The nanobody covered a mostly helical surface of a Sel1 repeat family protein from Campylobacter concisus, where hydrophobic side chains lay among acidic ones beside a short glycine-containing loop. All structures and binding effects described here came from computation, and none was measured.

Target sequence: MALANFIQEELGDEVQSFAINNTLCNKKYAPGCYNVGWMIERTGGDIGEMMEYYERSCKLGYVGGCARAAWLYEGNFNENRYEQVKKDAKKAKQMRKKACELGDKQSC

Starting nanobody: QVQLVESGGGLVQAGGSLRLSCAASGSILITSTAGWYRQAPGKQRELVAAIKINGRTNYADSVKGRFTLSRDNAKNTVYLQMNSLKPEDTAVYYCNVKSNGEYWGQGTQVTVSS

Structure prediction before any mutation:
Amino acid sequence: MALANFIQEELGDEVQSFAINNTLCNKKYAPGCYNVGWMIERTGGDIGEMMEYYERSCKLGYVGGCARAAWLYEGNFNENRYEQVKKDAKKAKQMRKKACELGDKQSC
Amino acid sequence: QVQLVESGGGLVQAGGSLRLSCAASGSILITSTAGWYRQAPGKQRELVAAIKINGRTNYADSVKGRFTLSRDNAKNTVYLQMNSLKPEDTAVYYCNVKSNGEYWGQGTQVTVSS
């Protein structure tokens, strides 16, 4: 018995989860934008689009998006999978300021 | 590692149609920008069509209205429907996937005879 059917069902779950969260993001539900960003990160997807989704999550008021974007822009990671994210101290500070305003005291 | 398998190229008369397929493994295309480039003999590789993860498409002016790019996320496959083909569409067509790296297919020859 081949495992292809089981693997295809897991891919279908990822596709459905993406569709739900992206729809929520388009309706300006900030955690939906964060979840899409996280799906891109977890699957090793397009880093530029990942950053766009995290930043949109932050702008819509989700502190998790602000903190994640800031951490990535600060460039303090040791993993090669993030090397396409250009370090940007100015954007990192903007994201940290927004996170602080949203209640994340570690970002202050 | 992302592996890309292209198919659907071949010889066709002007005015005809072809459908190119690019099946991916090792990465989920729904979280990647994907598309097609082409290279004619003696020319540089040029963008033909791309689709972003949000579904927005971009086409080269020379193919707009004749080519349609689509993505089947459940099959992890990108398609390029090429209609109203012209001899100037003759090229090797390459699938391209941009994720946390950039990946290319081996290329598939499209030849449009007059």
């Amino acid at each position: 018995m081949a495992l292809a059917n089981f693997i295809q069902e897991e891919l279908g779950d990822e596709v459905q989860s993406f569709a739900i969260n992206n729809t929520l993001c388009n309706k300006k539900y900030a955690p939906g934008c964060y979840n899409v960003g996280w799906m891109i990160e977890r699957t090793g997807g397009d880093i530029g689009e990942m950053m766009e989704y995290y930043e949109r999550s932050c702008k819509l008021g989700y502190v998790g998006g602000c903190a994640r974007a800031a951490w990535l822009y600060e460039g303090n990671f040791n993993e090669n999978r993030y090397e396409q994210v250009k370090k940007d101290a100015k954007k990192a500070k903007q994201m940290r300021k927004k996170a602080c305003e949203l209640g994340d005291k570690q970002s202050c | 590692q992302v592996q890309l398998v292209e198919s659907g190229g071949g010889l066709v008369q002007a005015g005809g149609s072809l459908r190119l397929s690019c099946a991916a493994s090792g990465s989920i295309l729904i979280t990647s920008t994907a598309g097609w480039y082409r290279q004619a003999p003696g020319k540089q590789r040029e963008l033909v069509a791309a689709i972003k993860i949000n579904g927005r498409t971009n086409y080269a002016d020379s193919v707009k209205g004749r080519f349609t790019l689509s993505r089947d996320n459940a099959k992890n496959t990108v398609y390029l429907q090429m209609n109203s083909l012209k001899p100037e569409d003759t090229a090797v067509y390459y699938c391209n996937v941009k994720s946390n790296g950039e990946y290319w297919g081996q290329g598939t020859q499209v030849t449009v005879s007059s």

Residues were numbered sequentially along each chain, without an antibody numbering scheme. Every replacement was made in the binder, and each mutant was built on the running best and compared with it.

The first mutant combined Ile28→Tyr in CDR1 with Asn100→Phe in CDR3. Ile28 had packed on target Glu14, while Asn100 had made backbone hydrogen bonds to target Gly44, Gly45 and Gln84. In short, binding was likely unchanged, and the starting design stayed the running best. Tyr28 added target Leu11 and Thr43, and Phe100 kept the backbone bonds while reaching target Ile47, Met50, Arg81 and Tyr82. The extra packing brought no net benefit, although opposing effects could have cancelled.

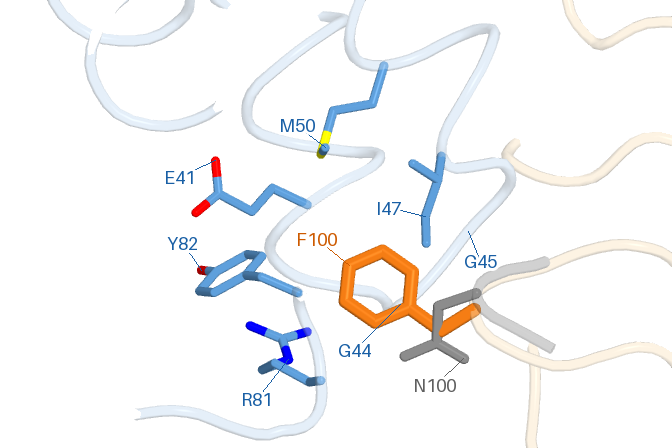
Asn100→Phe near target Gly44, Gly45, Ile47, Met50, Arg81 and Tyr82, with the old side chain gray, the new one orange and target residues blue. Each close-up shows one of several predicted models, with close polar atoms joined by dashes; some don't hold up in repeat predictions, and the text doesn't count them.

Ile53→Leu in CDR2 was paired with Lys98→Tyr in CDR3. Ile53 had sat against target Phe18, Ile40, Glu49 and Tyr53, whereas Lys98 had only grazed target Asp46. The prediction flagged a possible affinity loss, and the mutant was dropped. It could not be placed reliably on the target, so no contacts explained the result. Leucine, which branches farther from the backbone, may have fitted the hydrophobic site poorly.

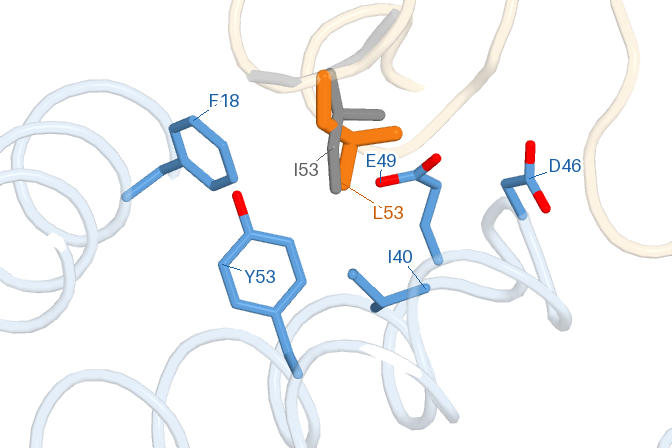
Ile53→Leu beside target Phe18, Ile40, Glu49 and Tyr53.

Ile28→Tyr was then combined with Ile30→Val, both in CDR1. The isoleucines had rested on target Glu14 and on target Val15 and Phe18, respectively. With these replacements, predicted binding rose sharply, and the mutant became the running best. Tyr28 spread across target Glu10, Leu11, Glu14 and Thr43, while Val30 kept its predecessor's partners. Elsewhere, binder Lys52 gained a salt bridge to target Glu49, although binder Thr33 and Ile53 lost hydrogen bonds to it. The ring plausibly covered the helix better, but the same tyrosine had brought no gain alongside Phe100, so its partner replacement appeared to matter.

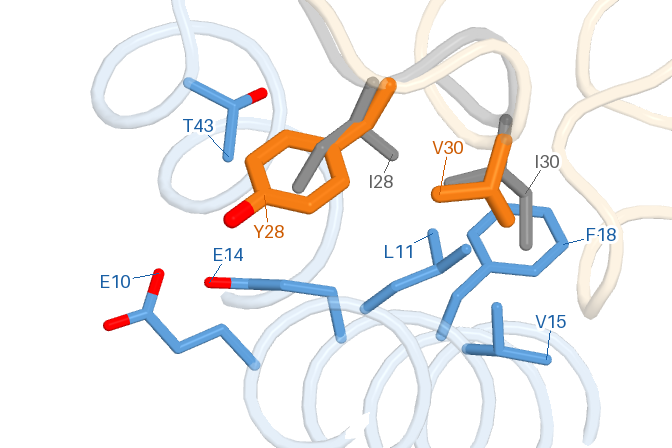
Ile28→Tyr and Ile30→Val beside target Glu10, Leu11, Glu14, Val15, Phe18 and Thr43.

The next mutant carried Ser27→Lys in CDR1 and Ser99→Ala in CDR3. Ser27 had made no stable contact, and Ser99 had lain against target Gly45. The upshot was likely better binding, and both replacements were carried forward. Lys27 hydrogen-bonded to the backbone of target Gly44, and Ala99 stayed on Gly45. A long, positive side chain may have suited this acidic surface, and a methyl group may have been easier to bury than a hydroxyl.

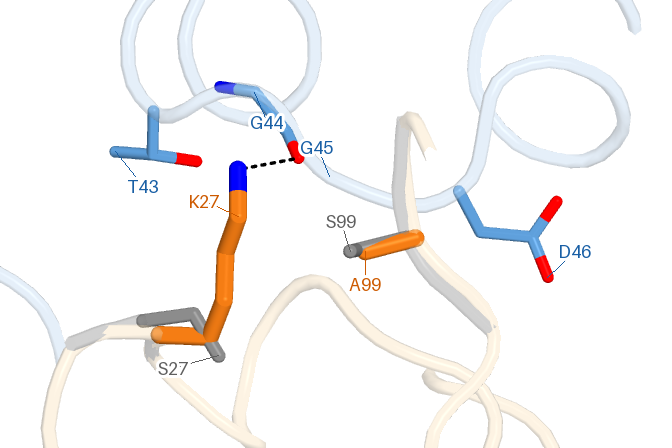
Ser27→Lys and Ser99→Ala around target Thr43, Gly44, Gly45 and Asp46.

Val30→Asp was tested with Lys52→Leu in CDR2. Val30 had touched target Val15 and Phe18, and Lys52 had packed on target Glu49. This pair signalled a possible large affinity loss and was rejected. No dependable binding arrangement emerged. Putting a carboxylate on a hydrophobic patch and removing a positive charge near glutamates were both plausible causes.

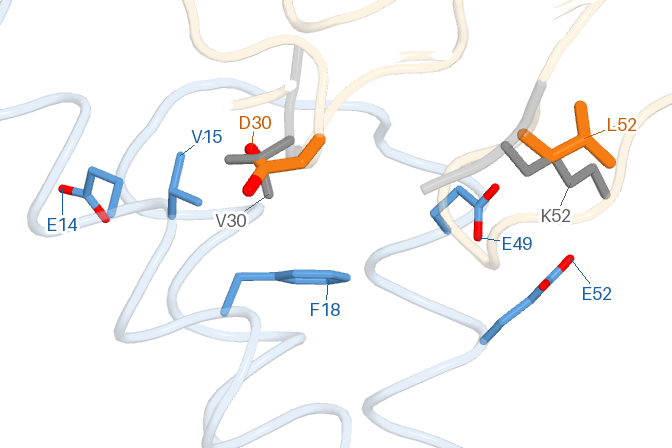
Val30→Asp and Lys52→Leu, laid onto the earlier design's pose, near target Val15, Phe18, Glu49 and Glu52.

Asn54→Ser in CDR2 accompanied another test of Asn100→Phe. Asn54 had only brushed target Tyr53. Asn100 had bonded to the backbone of target Gly44, Gly45 and Arg81 and packed on Gly44 and Ile47. Given these replacements, predicted binding dropped, and neither was kept. Ser54 remained marginal, while Phe100 again reached target Met50 and Tyr82 but lost the bond to Arg81. Added hydrophobic contact may not have made up for the missing amide.

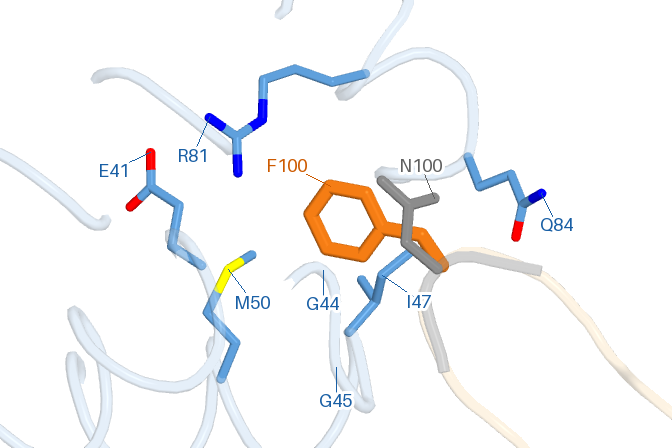
Asn100→Phe among target Gly44, Gly45, Ile47, Met50, Arg81 and Gln84.

The reversion Tyr28→Ile came with Thr33→Ser in CDR1. Tyr28 had covered target Leu11, Glu14 and Thr43, and Thr33 had hydrogen-bonded to target Asp46. In brief, binding was likely worse, and the running best stood. Ile28 no longer reached Thr43, while Ser33 kept the Asp46 bond and added one to target Glu49. This was consistent with a useful role for the ring, although Thr33 had also lost its methyl group.

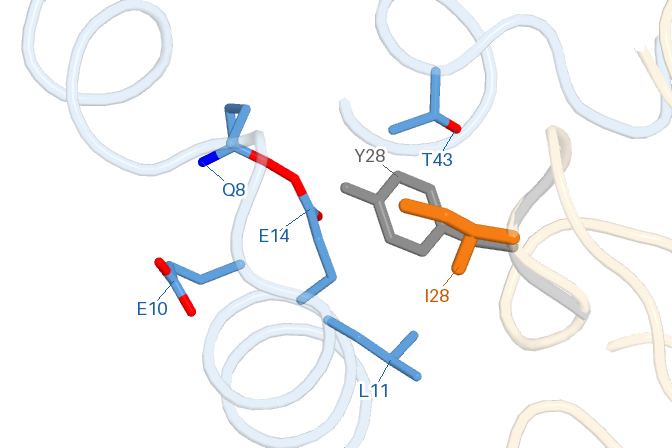
Tyr28→Ile beside target Glu10, Leu11, Glu14 and Thr43.

Lys52→Arg and Asn54→Thr were made together. Lys52 had leaned on target Glu49, and Asn54 had lain at the edge of target Tyr53. The model suggested little or no effect on affinity, so the running best was retained. Arg52 formed salt bridges with target Glu49 and Glu52, and Thr54 stayed peripheral. Exposed salt bridges often yield little because both partners must shed water, and lysine had already supplied the charge.

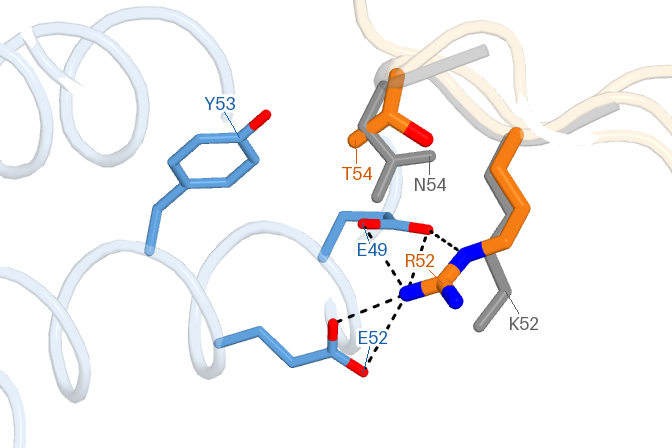
Lys52→Arg and Asn54→Thr near target Glu49, Glu52 and Tyr53.

Asn100→His and Gly101→Pro altered adjacent CDR3 positions. Asn100 had held the backbone of target Gly44, Gly45 and Arg81, while Gly101 had scarcely met target Gln84. Predicted binding fell steeply, and the mutant was discarded. His100 contacted target Asn80, Arg81, Glu83 and Gln84 but lost the Gly45 bond and the packing on Gly44 and Ile47. Pro101 made no lasting contact. Proline's restricted backbone, the larger histidine or both may have shifted CDR3 away from the glycine loop.

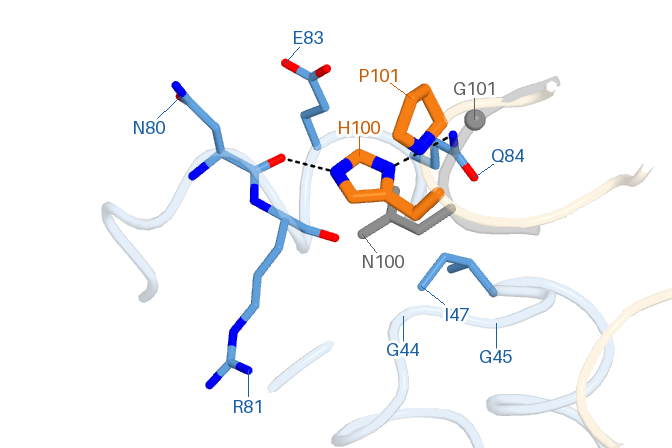
Asn100→His and Gly101→Pro near target Gly44, Gly45, Asn80, Arg81, Glu83 and Gln84.

Ile53→Val was combined with Arg56→Ser, both in CDR2. Ile53 had packed on target Phe18, Ile40, Glu49 and Tyr53, and Arg56 had had no consistent partner. The result was likely better binding, making this the running best. Val53 kept all that packing, and Ser56 stayed clear of the target. The backbones of binder Val53 and Asn54 now hydrogen-bonded to target Glu49, and Asn54 settled on target Tyr53, although binder Val30 left target Val15. The smaller valine may have let the loop sit closer, but an indirect effect of Ser56 could not be excluded.

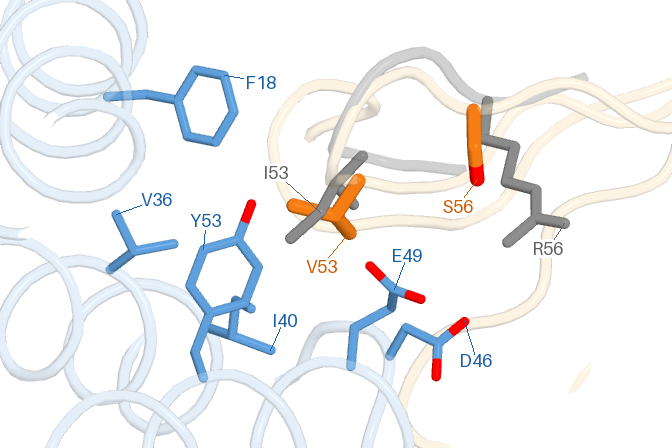
Ile53→Val and Arg56→Ser, shown with target Phe18, Ile40, Glu49 and Tyr53.

Thr31→Trp in CDR1 was paired with Gly101→His. Thr31 had packed on target Met39 and Ile40, hydrogen-bonded to Thr43 and made a backbone bond with Asp46. Gly101 had been just within reach of target Gln84. A possible affinity loss was flagged, and the pair was set aside. Trp31 extended to target Ser17, Phe18 and Val36 and bonded to Glu14, but lost the Thr43 hydrogen bond. His101 made only glancing contact. The indole may have crowded a site better matched to a small hydroxyl-bearing residue.

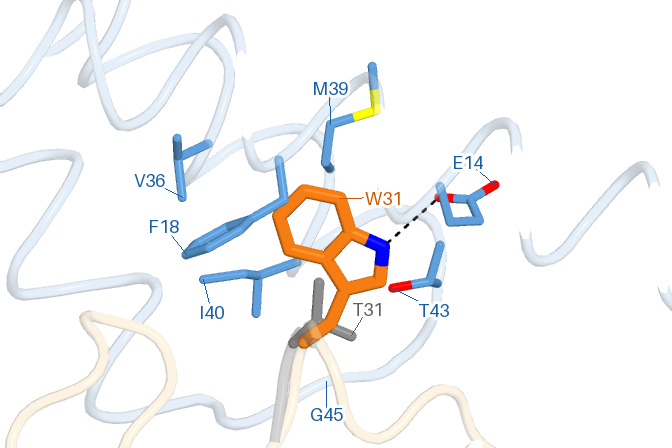
Thr31→Trp among target Glu14, Phe18, Val36, Met39, Ile40 and Thr43.

Tyr28→Phe and Ser32→Ile both fell in CDR1. In the running best, Tyr28 had hydrogen-bonded to target Glu10 as well as packing along the helix, and Ser32 had grazed target Asp46. With these replacements, expected binding dropped sharply, and neither was adopted. Phe28 preserved the packing but could not form the hydrogen bond, and Ile32 only skimmed target Gly45 and Asp46. The missing hydroxyl may have mattered, or the bulky isoleucine may have strained the loop.

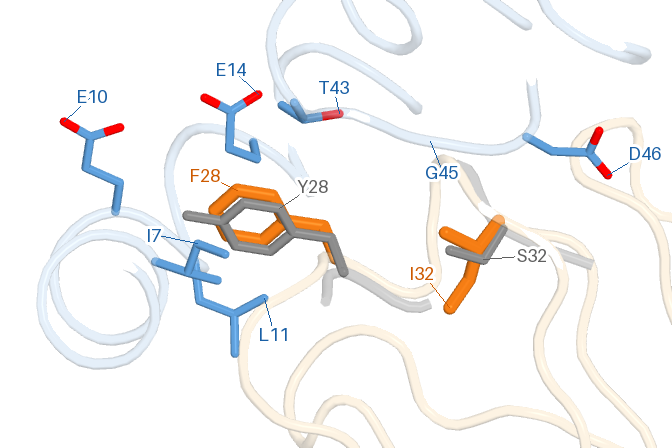
Tyr28→Phe and Ser32→Ile near target Glu10, Leu11, Glu14, Thr43, Gly45 and Asp46.

Thr31→Ala was tested with Gly101→Leu. Thr31 had joined packing on target Met39 and Ile40 to a hydrogen bond with Thr43, and Gly101 had had only faint contact with target Gln84. In short, binding was likely worse, and the running best was unchanged. Ala31 kept the packing and the backbone bond to target Asp46 but lost the Thr43 bond, while Leu101 gained nothing. As in the Trp31 mutant, binder Asn100 also lost its bond to target Arg81, so the cost could have arisen at either position.

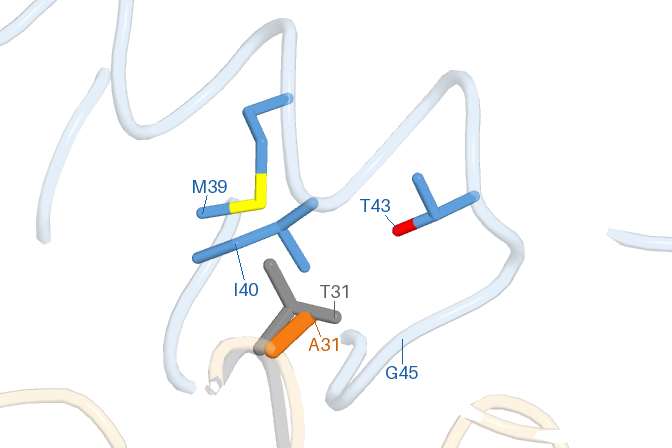
Thr31→Ala beside target Met39, Ile40, Thr43 and Gly45.

Thr31→His came with Ala99→Lys. Thr31 had nestled among target Met39, Ile40 and Thr43, and Ala99 had rested on target Gly45. The prediction pointed to a possible large affinity loss, and the mutant was rejected. Its position on the target was too uncertain for contacts to be assigned. Both replacements enlarged small residues that lay close to the target, so crowding was a plausible cause.

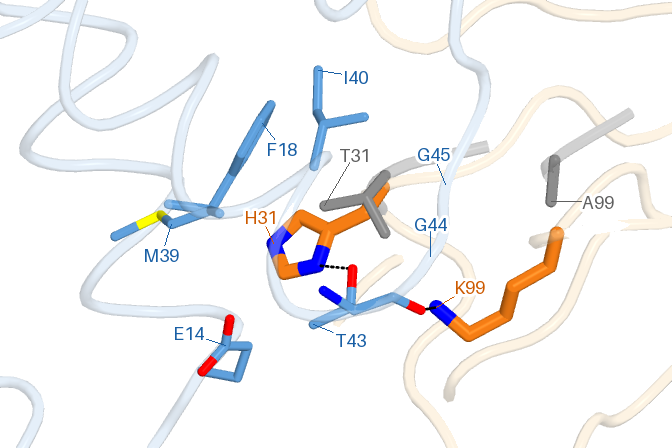
Thr31→His and Ala99→Lys near target Met39, Ile40, Thr43, Gly44 and Gly45.

Val53→Leu and Asn54→Leu changed neighbouring CDR2 residues. Both had bonded through their backbones to target Glu49 and touched target Tyr53, with Val53 also on Phe18 and Ile40. Given this pair, modelled binding fell markedly, and it was not kept. Both backbone bonds disappeared, Leu53 lost target Tyr53, and Leu54 packed on target Asn22 and Tyr53. Binder Lys52 also lost its salt bridge to target Glu52. The leucines probably displaced the loop, in keeping with the earlier Leu53 mutant.

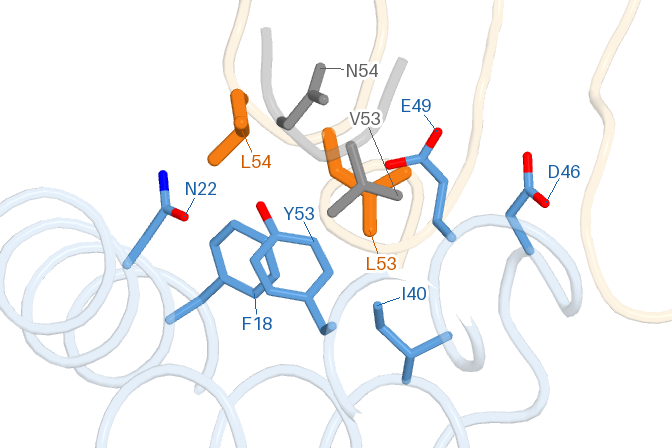
Val53→Leu and Asn54→Leu among target Phe18, Asn22, Ile40, Glu49 and Tyr53.

Lys52→Tyr was combined with Ala99→Gly. Lys52 had by then formed salt bridges with target Glu49 and Glu52, and Ala99 had packed on target Gly45. The upshot was likely worse binding, so the running best stayed. Tyr52 touched Glu49 without the charge pairing, and Gly99 only brushed the target loop. Losing the positive charge, the methyl group or both could have accounted for the decline.

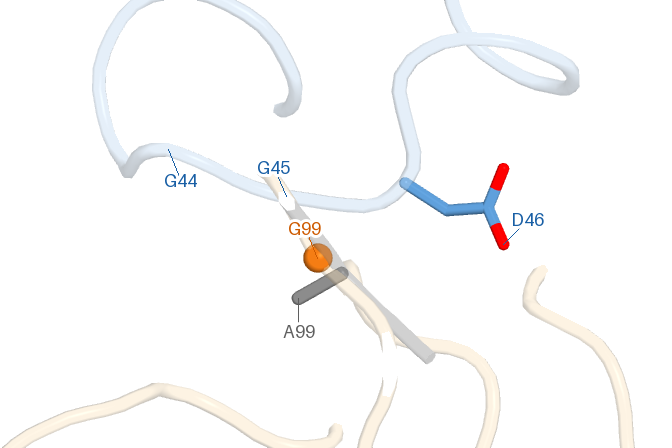
Ala99→Gly beside target Gly44, Gly45 and Asp46.

Tyr28→Gly was paired with Asn54→Leu. Tyr28 had spanned target Glu10, Leu11, Glu14 and Thr43, and Asn54 had engaged target Glu49 and Tyr53. A possible large affinity loss was flagged, and the mutant was dropped. Gly28 had no persistent contact. Leu54 packed on target Phe18, Asn22 and Tyr53, but the backbone bonds from binder positions 53 and 54 to Glu49 were again lost. The mutant probably weakened the hold of both CDR1 and CDR2.

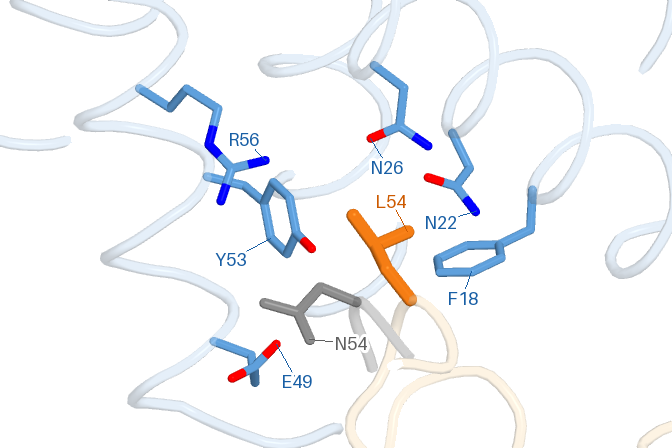
Asn54→Leu near target Phe18, Asn22, Glu49 and Tyr53.

The best design overall carried Ser27→Lys, Ile28→Tyr, Ile30→Val, Ile53→Val, Arg56→Ser and Ser99→Ala. It was predicted to bind far better than the starting nanobody, with a confidently modelled interface.

Final sequence: QVQLVESGGGLVQAGGSLRLSCAASGKYLVTSTAGWYRQAPGKQRELVAAIKVNGSTNYADSVKGRFTLSRDNAKNTVYLQMNSLKPEDTAVYYCNVKANGEYWGQGTQVTVSS

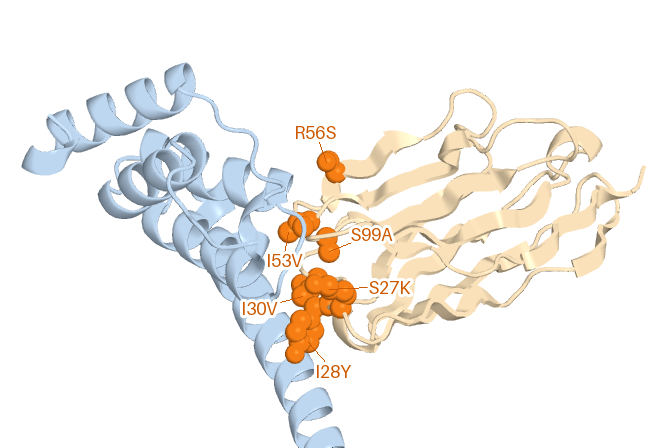
The whole final complex, with the target pale blue, the binder pale orange and side chains that differ from the start as orange spheres.

Because replacements came in pairs, preferences at single positions remained inferences. In CDR1, the predictions favored tyrosine at binder position 28, lying across target Leu11, Glu14 and Thr43 and bonding to Glu10. They also favored valine at 30 against target Phe18, threonine at 31 to pack on target Met39 and Ile40 and bond to Thr43, and lysine at 27 reaching target Gly44. In CDR2, they favored a positive residue at 52 facing target Glu49 and Glu52, a compact valine at 53 on target Phe18, Ile40 and Tyr53, and asparagine at 54, with the loop's backbone bonded to Glu49. In CDR3, alanine at 99, asparagine at 100 and glycine at 101 suited a close approach to target Gly44 and Gly45.

The predictions disfavored mutants with leucine at binder position 53 or 54, an acid at 30, a neutral residue at 52, or added bulk at 31, 32, 99 or 101. Larger side chains often touched more of the target without improving predicted binding. Apart from the ring at 28 and the lysines, this surface appeared to prefer small residues that let the binder's loops come close enough for backbone hydrogen bonds.